An antibody Fv against a β-sheet site on N-acetylglutamate synthase

An exposed β-sheet sets a binder a mixed chemical problem. At this site on N-acetylglutamate synthase from Bacteroidota, leucines lie among acidic, basic and neutral polar side chains, so covering nonpolar surface also displaces water from groups that then need new partners.

Target sequence: MINYNNKVFVPLSNSENGEVDLSMRFVYQQTGNIVTSTYSGGRIRAGHLIALVDEQGNLDMRYHQVNDKGEITTGICKSTPEQLPNGKIRMHEKWQWTSGDQSEGESLLEEL

Starting Fv: VH: QITLKESGPTLVKPTQTLTLTCTFSGFSLDMGYVELSWIRQPPGKALEWLASISWDGKKRYNPSLKSRLTVTKDTSKNQVVLTMTNMDPVDTATYYCARSIVKIFEYWGQGTLVTVSS VL: DIQMTQSPSSLSTSVGDRVTITCRASQDISNKLAWYQQKPGKAPKLLIYDASRLWSGVASRFSGSGSGTDFTFTISSLQPEDVATYFCQQTLSYPLTFGQGTKLEIK

In silico complex, binder last:
């Protein structure tokens, strides 16, 4: 079972309609089956996510953030873990804005 | 763990159509940025990319061979199939399937040698 | 199409020697280059991606450097198990293209 507590994830790729910059870092905290992170960088002035972790390590995530235009943007994300040969985790994410145009996107994150 | 295995005929006559199947496990082709590709290597020569099929369903073909190639997937069977028409002795090669993330081939099958001769 | 030119085509050195192989792209590919090892009769194995990053489980004697059009692959101290052919690949755009390979042998 994957323990996300204190893991640091960095973006490798993101869809063009996303706000995440590839220089950002996400530090995850976990209590029980709940994962959270507070983050900033790129177009995001302040952001927060909360997720439920299942037995396979999948994250069912909600996020909300303030962007560089001062708007609150929100979304949902399903993250699927892939364990790499060195034991580190890669996250395959399918997300959708729940604010704005409600467009969908994908991202790829990897444990630092 | 991720595995890939190529299967199909090892001997094909000139003009025939080659059909190769890649059976894989340990991942889903629906995972974002995942791609499965066919790559061949003639004896003693360079690797040549043939075709790819992406998580979003897009198909890409080597332009020099595009008229001869078709790639399809069956995600319920964890299979990707390559069809190559009008085979010629110069197409004799080891054919590999490989899984890529952002165009980097992290996992390869063992390959299958296909000989094209009369 | 991006052509990858690799040199030398073969080389023979001694255990413990430093090995250097180069790869040149026909146009700027930033750092989008991978290196593979292929032992006789086996499939290629990824060693390095994004020009200089080691793939999981790859020995630290392997390294890569470069950006733009000129790239270098180095084995700091050759081991007997490193007998193989080494290939570069640009990872920037389709069609995906490979160097012609460098066959490495031990004297």
């Amino acid at each position: 079972m994957i323990n996300y507590n204190n893991k640091v994830f960095v973006p490798l790729s993101n869809s063009e309609n996303g706000e995440v910059d590839l220089s950002m870092r996400f530090v995850y905290q976990q209590t029980g089956n709940i994962v959270t992170s507070t983050y900033s960088g790129g177009r995001i002035r302040a952001g927060h996510l909360i997720a439920l972790v299942d037995e396979q390590g999948n994250l069912d995530m909600r996020y909300h953030q303030v962007n560089d235009k001062g708007e609150i943007t929100t979304g949902i994300c399903k993250s699927t873990p892939e364990q790499l040969p060195n034991g580190k985790i890669r996250m395959h994410e399918k997300w959708q804005w729940t604010s704005g145009d409600q467009s969908e996107g994908e991202s790829l994150l990897e444990e630092l | 763990q991720i595995t890939l295995k190529e299967s199909g005929p090892t001997l094909v006559k000139p003009t025939q159509t080659l059909t190769l199947t890649c059976t894989f496990s340990g991942f889903s082709l629906d995972m974002g940025y995942v791609e499965l590709s066919w790559i061949r290597q003639p004896p003693g020569k360079a690797l040549e990319w043939l075709a790819s099929i992406s998580w979003d369903g897009k198909k890409r073909y080597n332009p020099s061979l595009k008229s001869r190639l078709t790639v399809t997937k069956d995600t319920s069977k964890n299979q990707v199939v390559l069809t190559m028409t009008n085979m010629d002795p110069v197409d004799t090669a080891t054919y590999y399937c490989a899984r890529s993330i952002v165009k980097i081939f992290e996992y390869w099958g063992q390959g299958t040698l296909v000989t094209v001769s009369s | 199409d991006i052509q990858m030119t690799q040199s030398p085509s073969s080389l023979s050195t001694s255990v413990g020697d430093r090995v250097t192989i180069t790869c040149r792209a026909s146009q700027d590919i930033s750092n989008k280059l991978a290196w593979y090892q292929q032992k006789p009769g086996k499939a290629p194995k990824l060693l390095i991606y994004d020009a200089s990053r080691l793939w999981s489980g790859v020995a630290s004697r392997f390294s890569g450097s470069g950006s733009g059009t000129d790239f270098t692959f180095t084995i700091s101290s050759l081991q007997p198990e490193d007998v193989a052919t080494y290939f570069c690949q640009q990872t920037l755009s389709y069609p995906l293209t490979f160097g012609q390979g460098t066959k490495l042998e031990i004297k």

The prefixes H: and L: mark the antibody's heavy and light chains, each numbered sequentially; unprefixed residues belong to the target. Every structure, and every gain, loss or tie, was computed rather than measured.

Step 1. The swap H:Arg99→Tyr replaced a CDR-H3 arginine that formed a salt bridge with Glu82 while lying near the like-charged Arg90. The variant scored far below the starting design. No reliable binding pose emerged, suggesting that the bridge mattered more than any relief from repulsion.

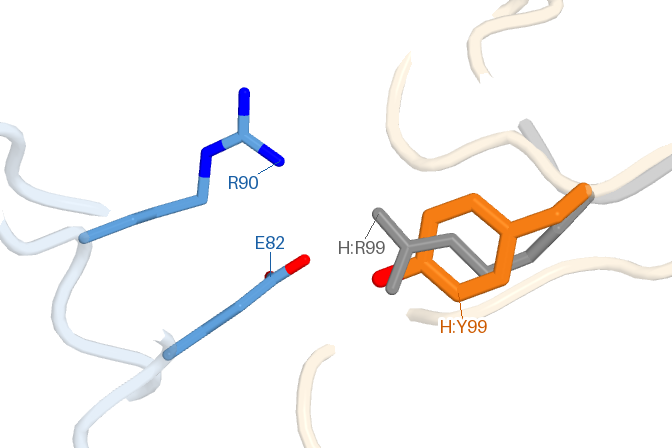
H:Arg99→Tyr overlaid on the earlier pose, with the old side chain gray, the new one orange, and target residues Glu82 and Arg90 blue. Throughout, dashed lines are the polar contacts of just the one model drawn; the discussion ignores those that don't recur across predictions.

Step 2. H:Arg99→Gln exchanged the same partner of Glu82 for a neutral amide. The calculation strongly disfavored it, and the start remained the running best. Again the antibody could not be placed with confidence; polarity alone apparently could not replace arginine's charge and reach.

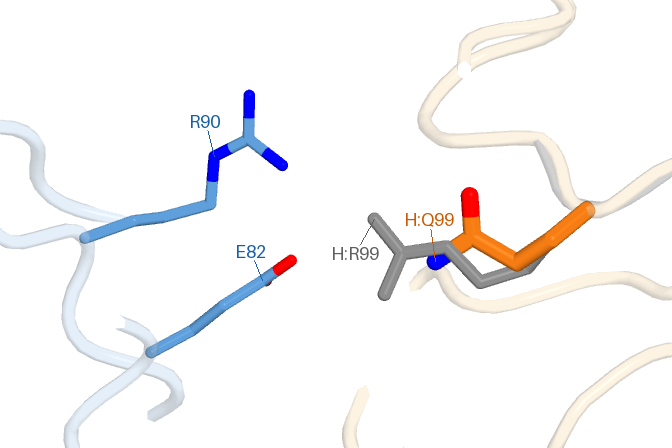
H:Arg99→Gln overlaid on the earlier pose, beside Glu82 and Arg90.

Step 3. In CDR-H1, H:Gly32→Pro altered a residue whose backbone hydrogen-bonded to His92. The swap was predicted to boost binding greatly and entered the running best. Proline kept that bond and rested against His92, Lys94 and Glu106, while H:Met31 reached Thr80 and H:Trp55 lost its hydrogen bond to Glu106. Added contact surface, perhaps with a stiffer loop, probably accounted for the gain.

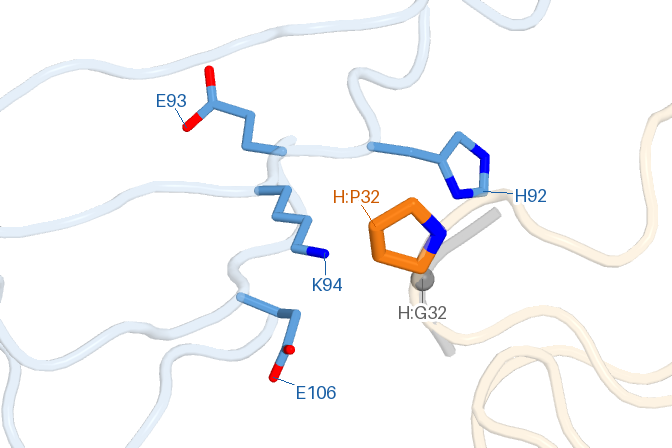
H:Gly32→Pro with His92, Glu93, Lys94 and Glu106.

Step 4. H:Val34→Leu lengthened a CDR-H1 side chain that only grazed His92. It scored below the running best and was dropped. Leucine pressed against His92, and H:Ile101 gained contact with Leu108, so the contacts offered no clear explanation for the decline.

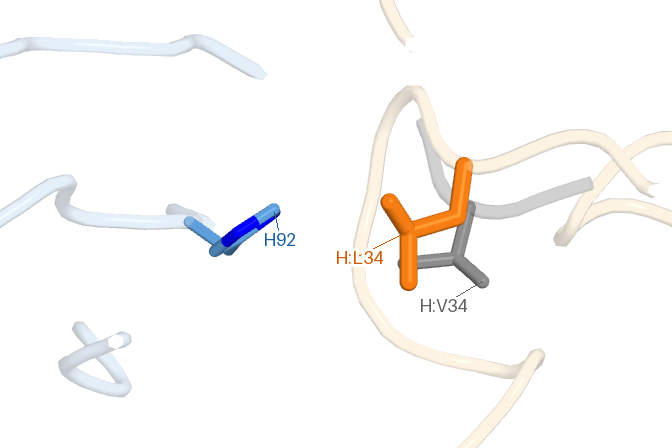
H:Val34→Leu beside His92.

Step 5. H:Pro32→Ser/H:Glu106→Asp changed the proline lying against His92, Lys94 and Glu106, and shortened a CDR-H3 acid paired with Arg90. Together they were predicted to destabilize the complex severely, and neither was kept. Serine retained the backbone bond to His92 and added a hydrogen bond to the Glu93 backbone, but lost the packing against His92. Aspartate preserved the salt bridge. Elsewhere, hydrogen bonds appeared while L:Trp55 left Pro85. Lost packing may have outweighed the polar gains, though neither swap could be blamed alone.

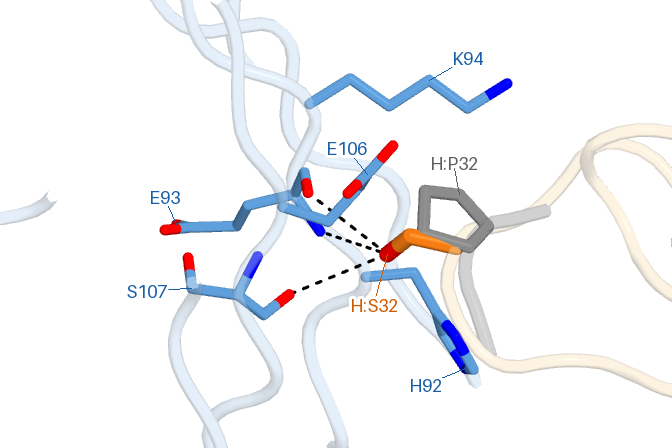
H:Pro32→Ser with His92, Glu93, Lys94, Glu106 and Ser107.

Step 6. H:Val102→Leu extended a CDR-H3 residue that scarcely reached Leu108. The calculation strongly favored this variant, which became the running best. The two leucines now lay against each other, and the extra carbon probably helped to shield this nonpolar patch from water.

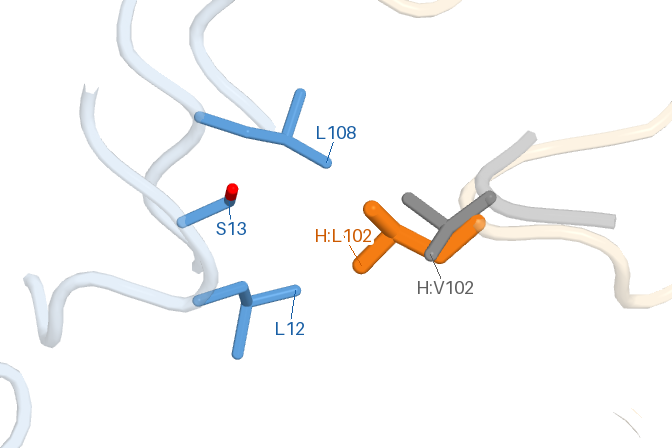
H:Val102→Leu with Leu12, Ser13 and Leu108.

Step 7. H:Val34→Ser put a small polar group in place of the valine at the edge of His92. It was predicted to diminish binding sharply, so valine stayed. Serine made no lasting target contact. Since leucine had also fared worse, valine's size and branching may have supported the loop's shape.

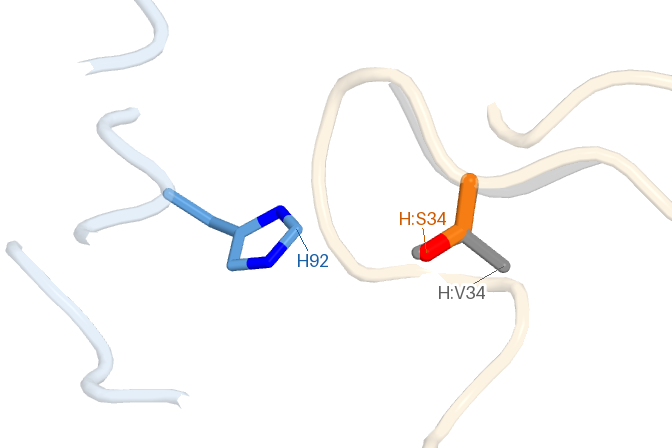
H:Val34→Ser beside His92.

Step 8. H:Asp56→Lys/H:Ile104→Asn changed residues in CDR-H2 and CDR-H3, neither in steady contact with the target. The pair scored above the running best, and both swaps were carried forward. Lysine formed a salt bridge with Glu106, asparagine remained without a target partner, and L:Ser56 gained a hydrogen bond to the Asn86 backbone. The new charge pair was a plausible cause, although its contribution was not isolated.

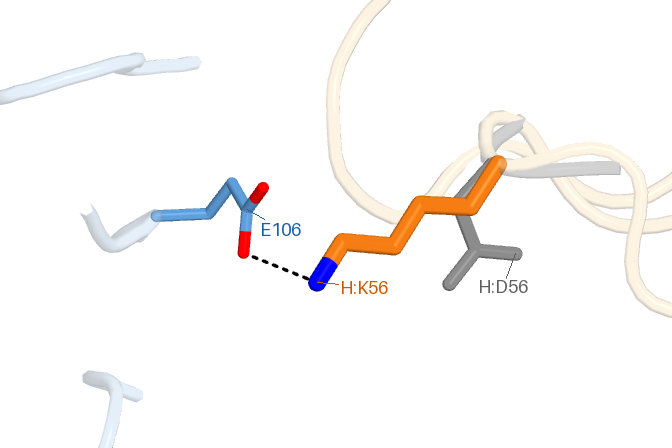
H:Asp56→Lys beside the target's Glu106.

Step 9. H:Val34→Gln/H:Arg99→Asp replaced the valine bordering His92 and reversed the charge that paired with Glu82. The combination was heavily disfavored by the calculation and set aside. Glutamine merely brushed Glu82 and His92, and aspartate held no steady contact. Loss of the bridge was a likely factor, but both positions had already proved sensitive.

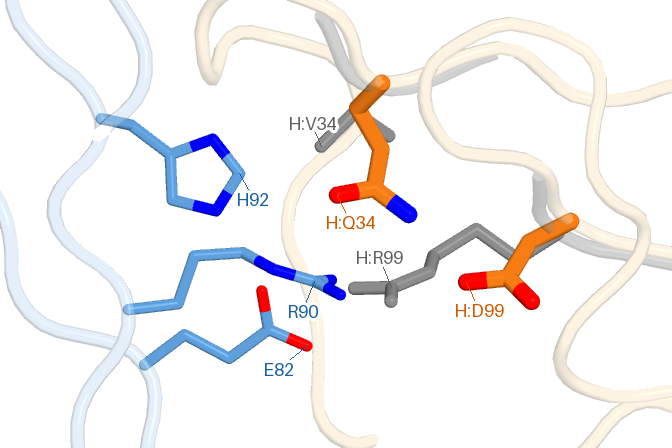
H:Val34→Gln/H:Arg99→Asp with Glu82, Arg90 and His92.

Step 10. H:Met31→Phe introduced an aromatic ring where a CDR-H1 methionine leaned on His92. This was predicted to diminish binding, and methionine was retained. Phenylalanine touched both Thr80 and His92, so lost contact did not explain the result; the rigid ring may have fitted less comfortably than a flexible chain.

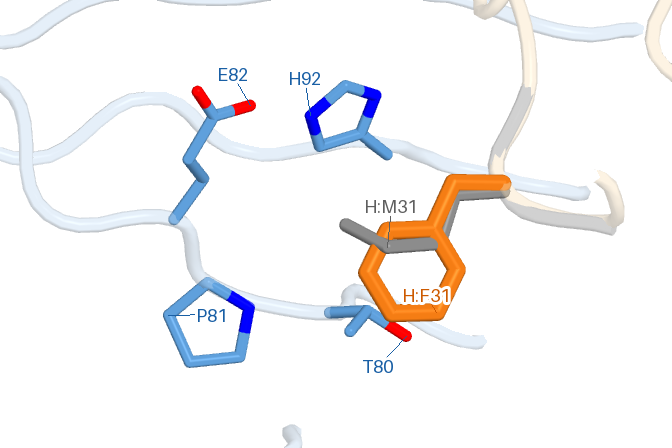
H:Met31→Phe with Thr80, Pro81, Glu82 and His92.

Step 11. H:Trp55→Tyr exchanged a CDR-H2 aromatic residue that by then only skimmed Glu106. Predicted binding was essentially unchanged, and the running best stood. Tyrosine lay against Glu106 and hydrogen-bonded to it, perhaps recovering only what it cost to displace water from the carboxylate.

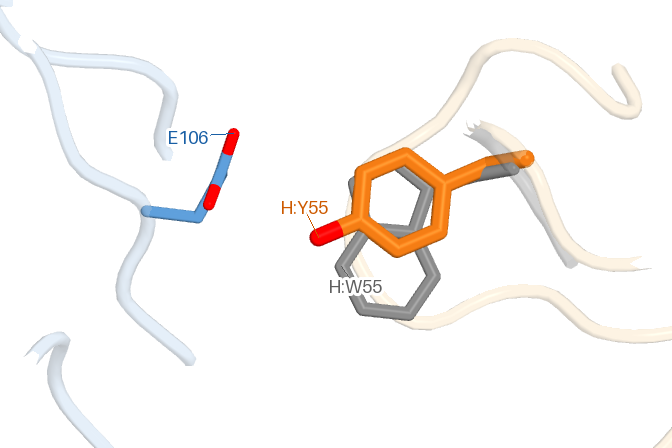
H:Trp55→Tyr beside the target's Glu106.

Step 12. H:Arg99→Ala/H:Tyr107→Ser trimmed two CDR-H3 side chains, the arginine bridging to Glu82 and a tyrosine lightly touching Glu82 and Pro85. The variant scored far below the running best and was discarded. It gave no dependable pose, consistent with the earlier arginine replacements, and the tyrosine's own role remained unresolved.

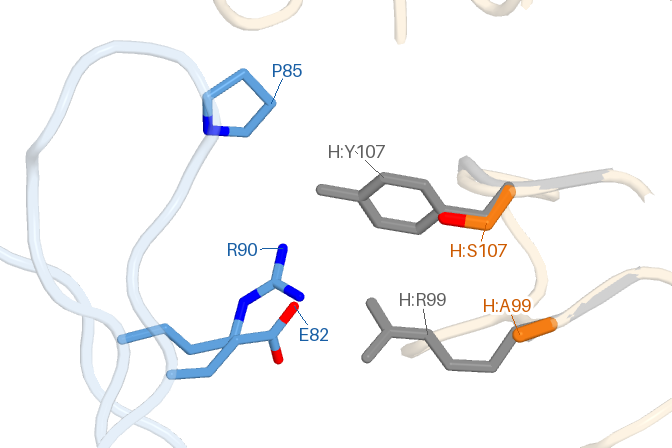
H:Arg99→Ala/H:Tyr107→Ser overlaid on the earlier pose, with Glu82, Pro85 and Arg90.

Step 13. H:Pro32→Thr/L:Ser56→Phe replaced the proline nestled against His92, Glu93, Lys94 and Glu106, and a CDR-L2 serine that touched Pro85 and hydrogen-bonded to Asn86. The calculation rated the pair about level with the running best, and it was not adopted. Threonine packed less widely but kept the His92 bond and added hydrogen bonds to the backbones of Glu93 and Ser107. Phenylalanine gave up serine's hydrogen bonds and spread over Leu84, Pro85 and Asn86, while L:Trp55 lost Pro85. Each swap may have been neutral, or one may have offset the other.

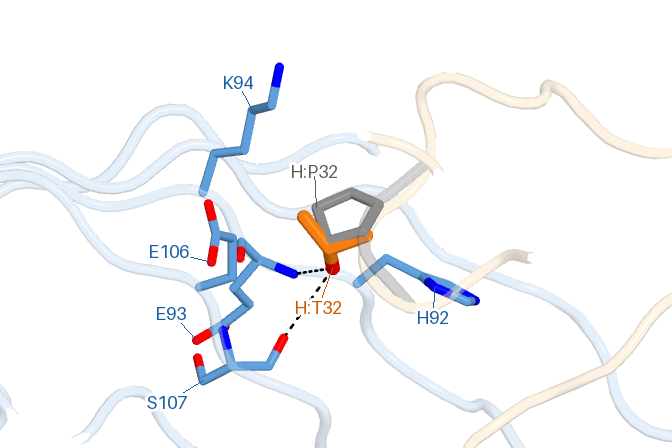
H:Pro32→Thr with His92, Glu93, Lys94, Glu106 and Ser107.

Step 14. H:Asp30→Gly removed the side chain of a CDR-H1 residue in marginal contact with Lys94. The predicted stability of the complex hardly moved, and aspartate stayed. Glycine hydrogen-bonded to Lys94 through its backbone, suggesting that the acid contributed little.

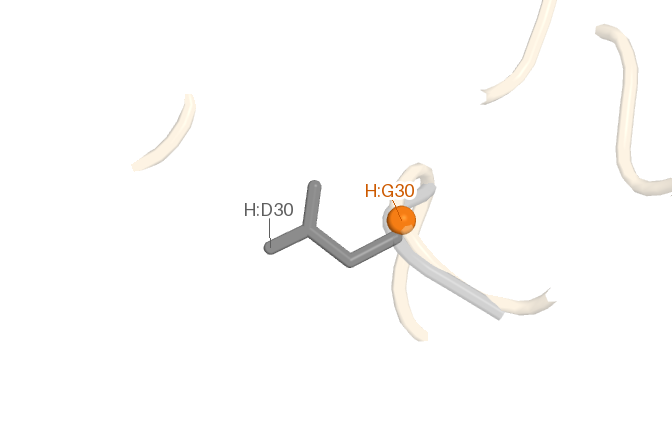
A close view of H:Asp30→Gly.

Step 15. H:Ile101→Asp placed an acid where a CDR-H3 isoleucine lay against Arg90. It was predicted to destabilize the complex greatly and was not retained. Aspartate formed a salt bridge with Arg90 but also approached Glu82. Repulsion, the cost of desolvating a charge and lost nonpolar packing probably outweighed the bridge.

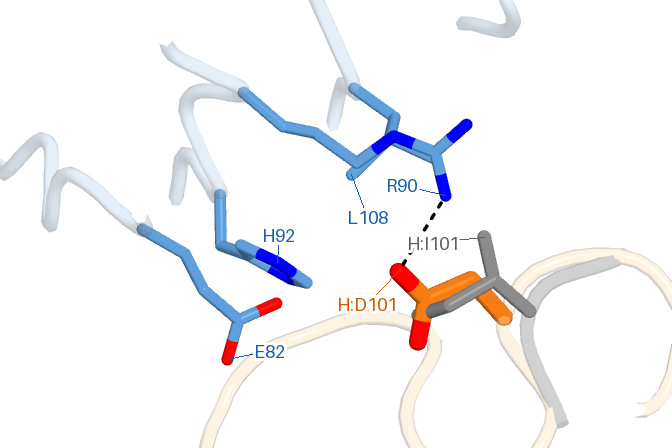
H:Ile101→Asp with Glu82, Arg90, His92 and Leu108.

Step 16. H:Tyr33→Glu/H:Leu102→Val replaced a CDR-H1 tyrosine that covered Ser13, Glu106, Ser107 and Leu108, and shortened the leucine facing Leu108. The pair scored far below the running best. Glutamate kept contact with Leu108 but lost tyrosine's hydrogen bonds to Ser13 and the Glu106 backbone, and brought negative charge near Glu106. Valine again hardly reached Leu108. Because undoing step 6 was itself expected to be costly, the tyrosine's share could not be separated.

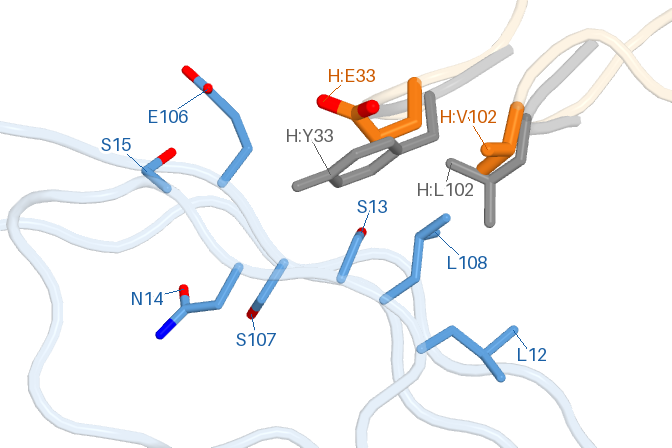
H:Tyr33→Glu/H:Leu102→Val with target residues including Ser13, Glu106, Ser107 and Leu108.

The best design of the series was that of step 8, which carried H:Gly32→Pro/H:Asp56→Lys/H:Val102→Leu/H:Ile104→Asn. It scored far above the start, and its interface was predicted with confidence.

Final Fv: VH: QITLKESGPTLVKPTQTLTLTCTFSGFSLDMPYVELSWIRQPPGKALEWLASISWKGKKRYNPSLKSRLTVTKDTSKNQVVLTMTNMDPVDTATYYCARSILKNFEYWGQGTLVTVSS VL: DIQMTQSPSSLSTSVGDRVTITCRASQDISNKLAWYQQKPGKAPKLLIYDASRLWSGVASRFSGSGSGTDFTFTISSLQPEDVATYFCQQTLSYPLTFGQGTKLEIK

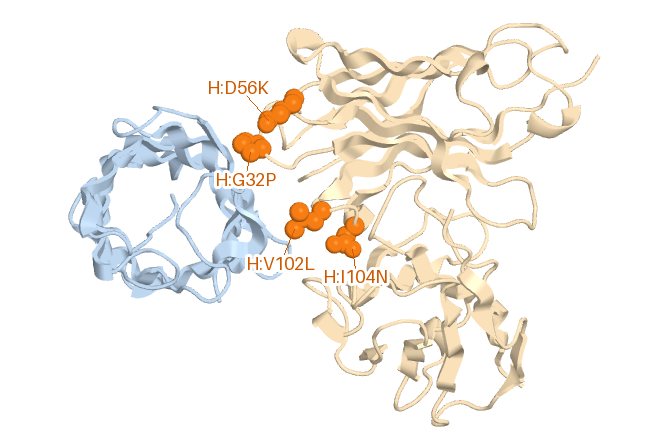
The whole final complex, with the target pale blue, the binder pale orange and side chains that differ from the start as orange spheres.

The predictions favored a binder that combined well-placed charges with close nonpolar packing. In CDR-H3, this meant H:Arg99 opposite Glu82, since every variant lacking it fell sharply, along with nonpolar H:Ile101 against Arg90 and H:Leu102 long enough to reach Leu108. In CDR-H1, it meant H:Pro32 rather than glycine over the His92 strand, flexible H:Met31 and compact H:Val34. The best model also held aromatic H:Tyr33 across Ser13 and Leu108, H:Lys56 paired with the target's Glu106, H:Glu106 paired with Arg90, and CDR-L2 against the Pro85 loop, although none of these was tested alone. Heavy-chain positions 30 and 55 tolerated the swaps tried.

The calculations argued against an acid at heavy-chain position 101, near Glu82, against a larger or more polar residue at 34, and against phenylalanine at 31. An added hydrogen bond or salt bridge did not reliably improve predicted binding; its worth appeared to depend on the neighboring charges and on the packing given up to make it.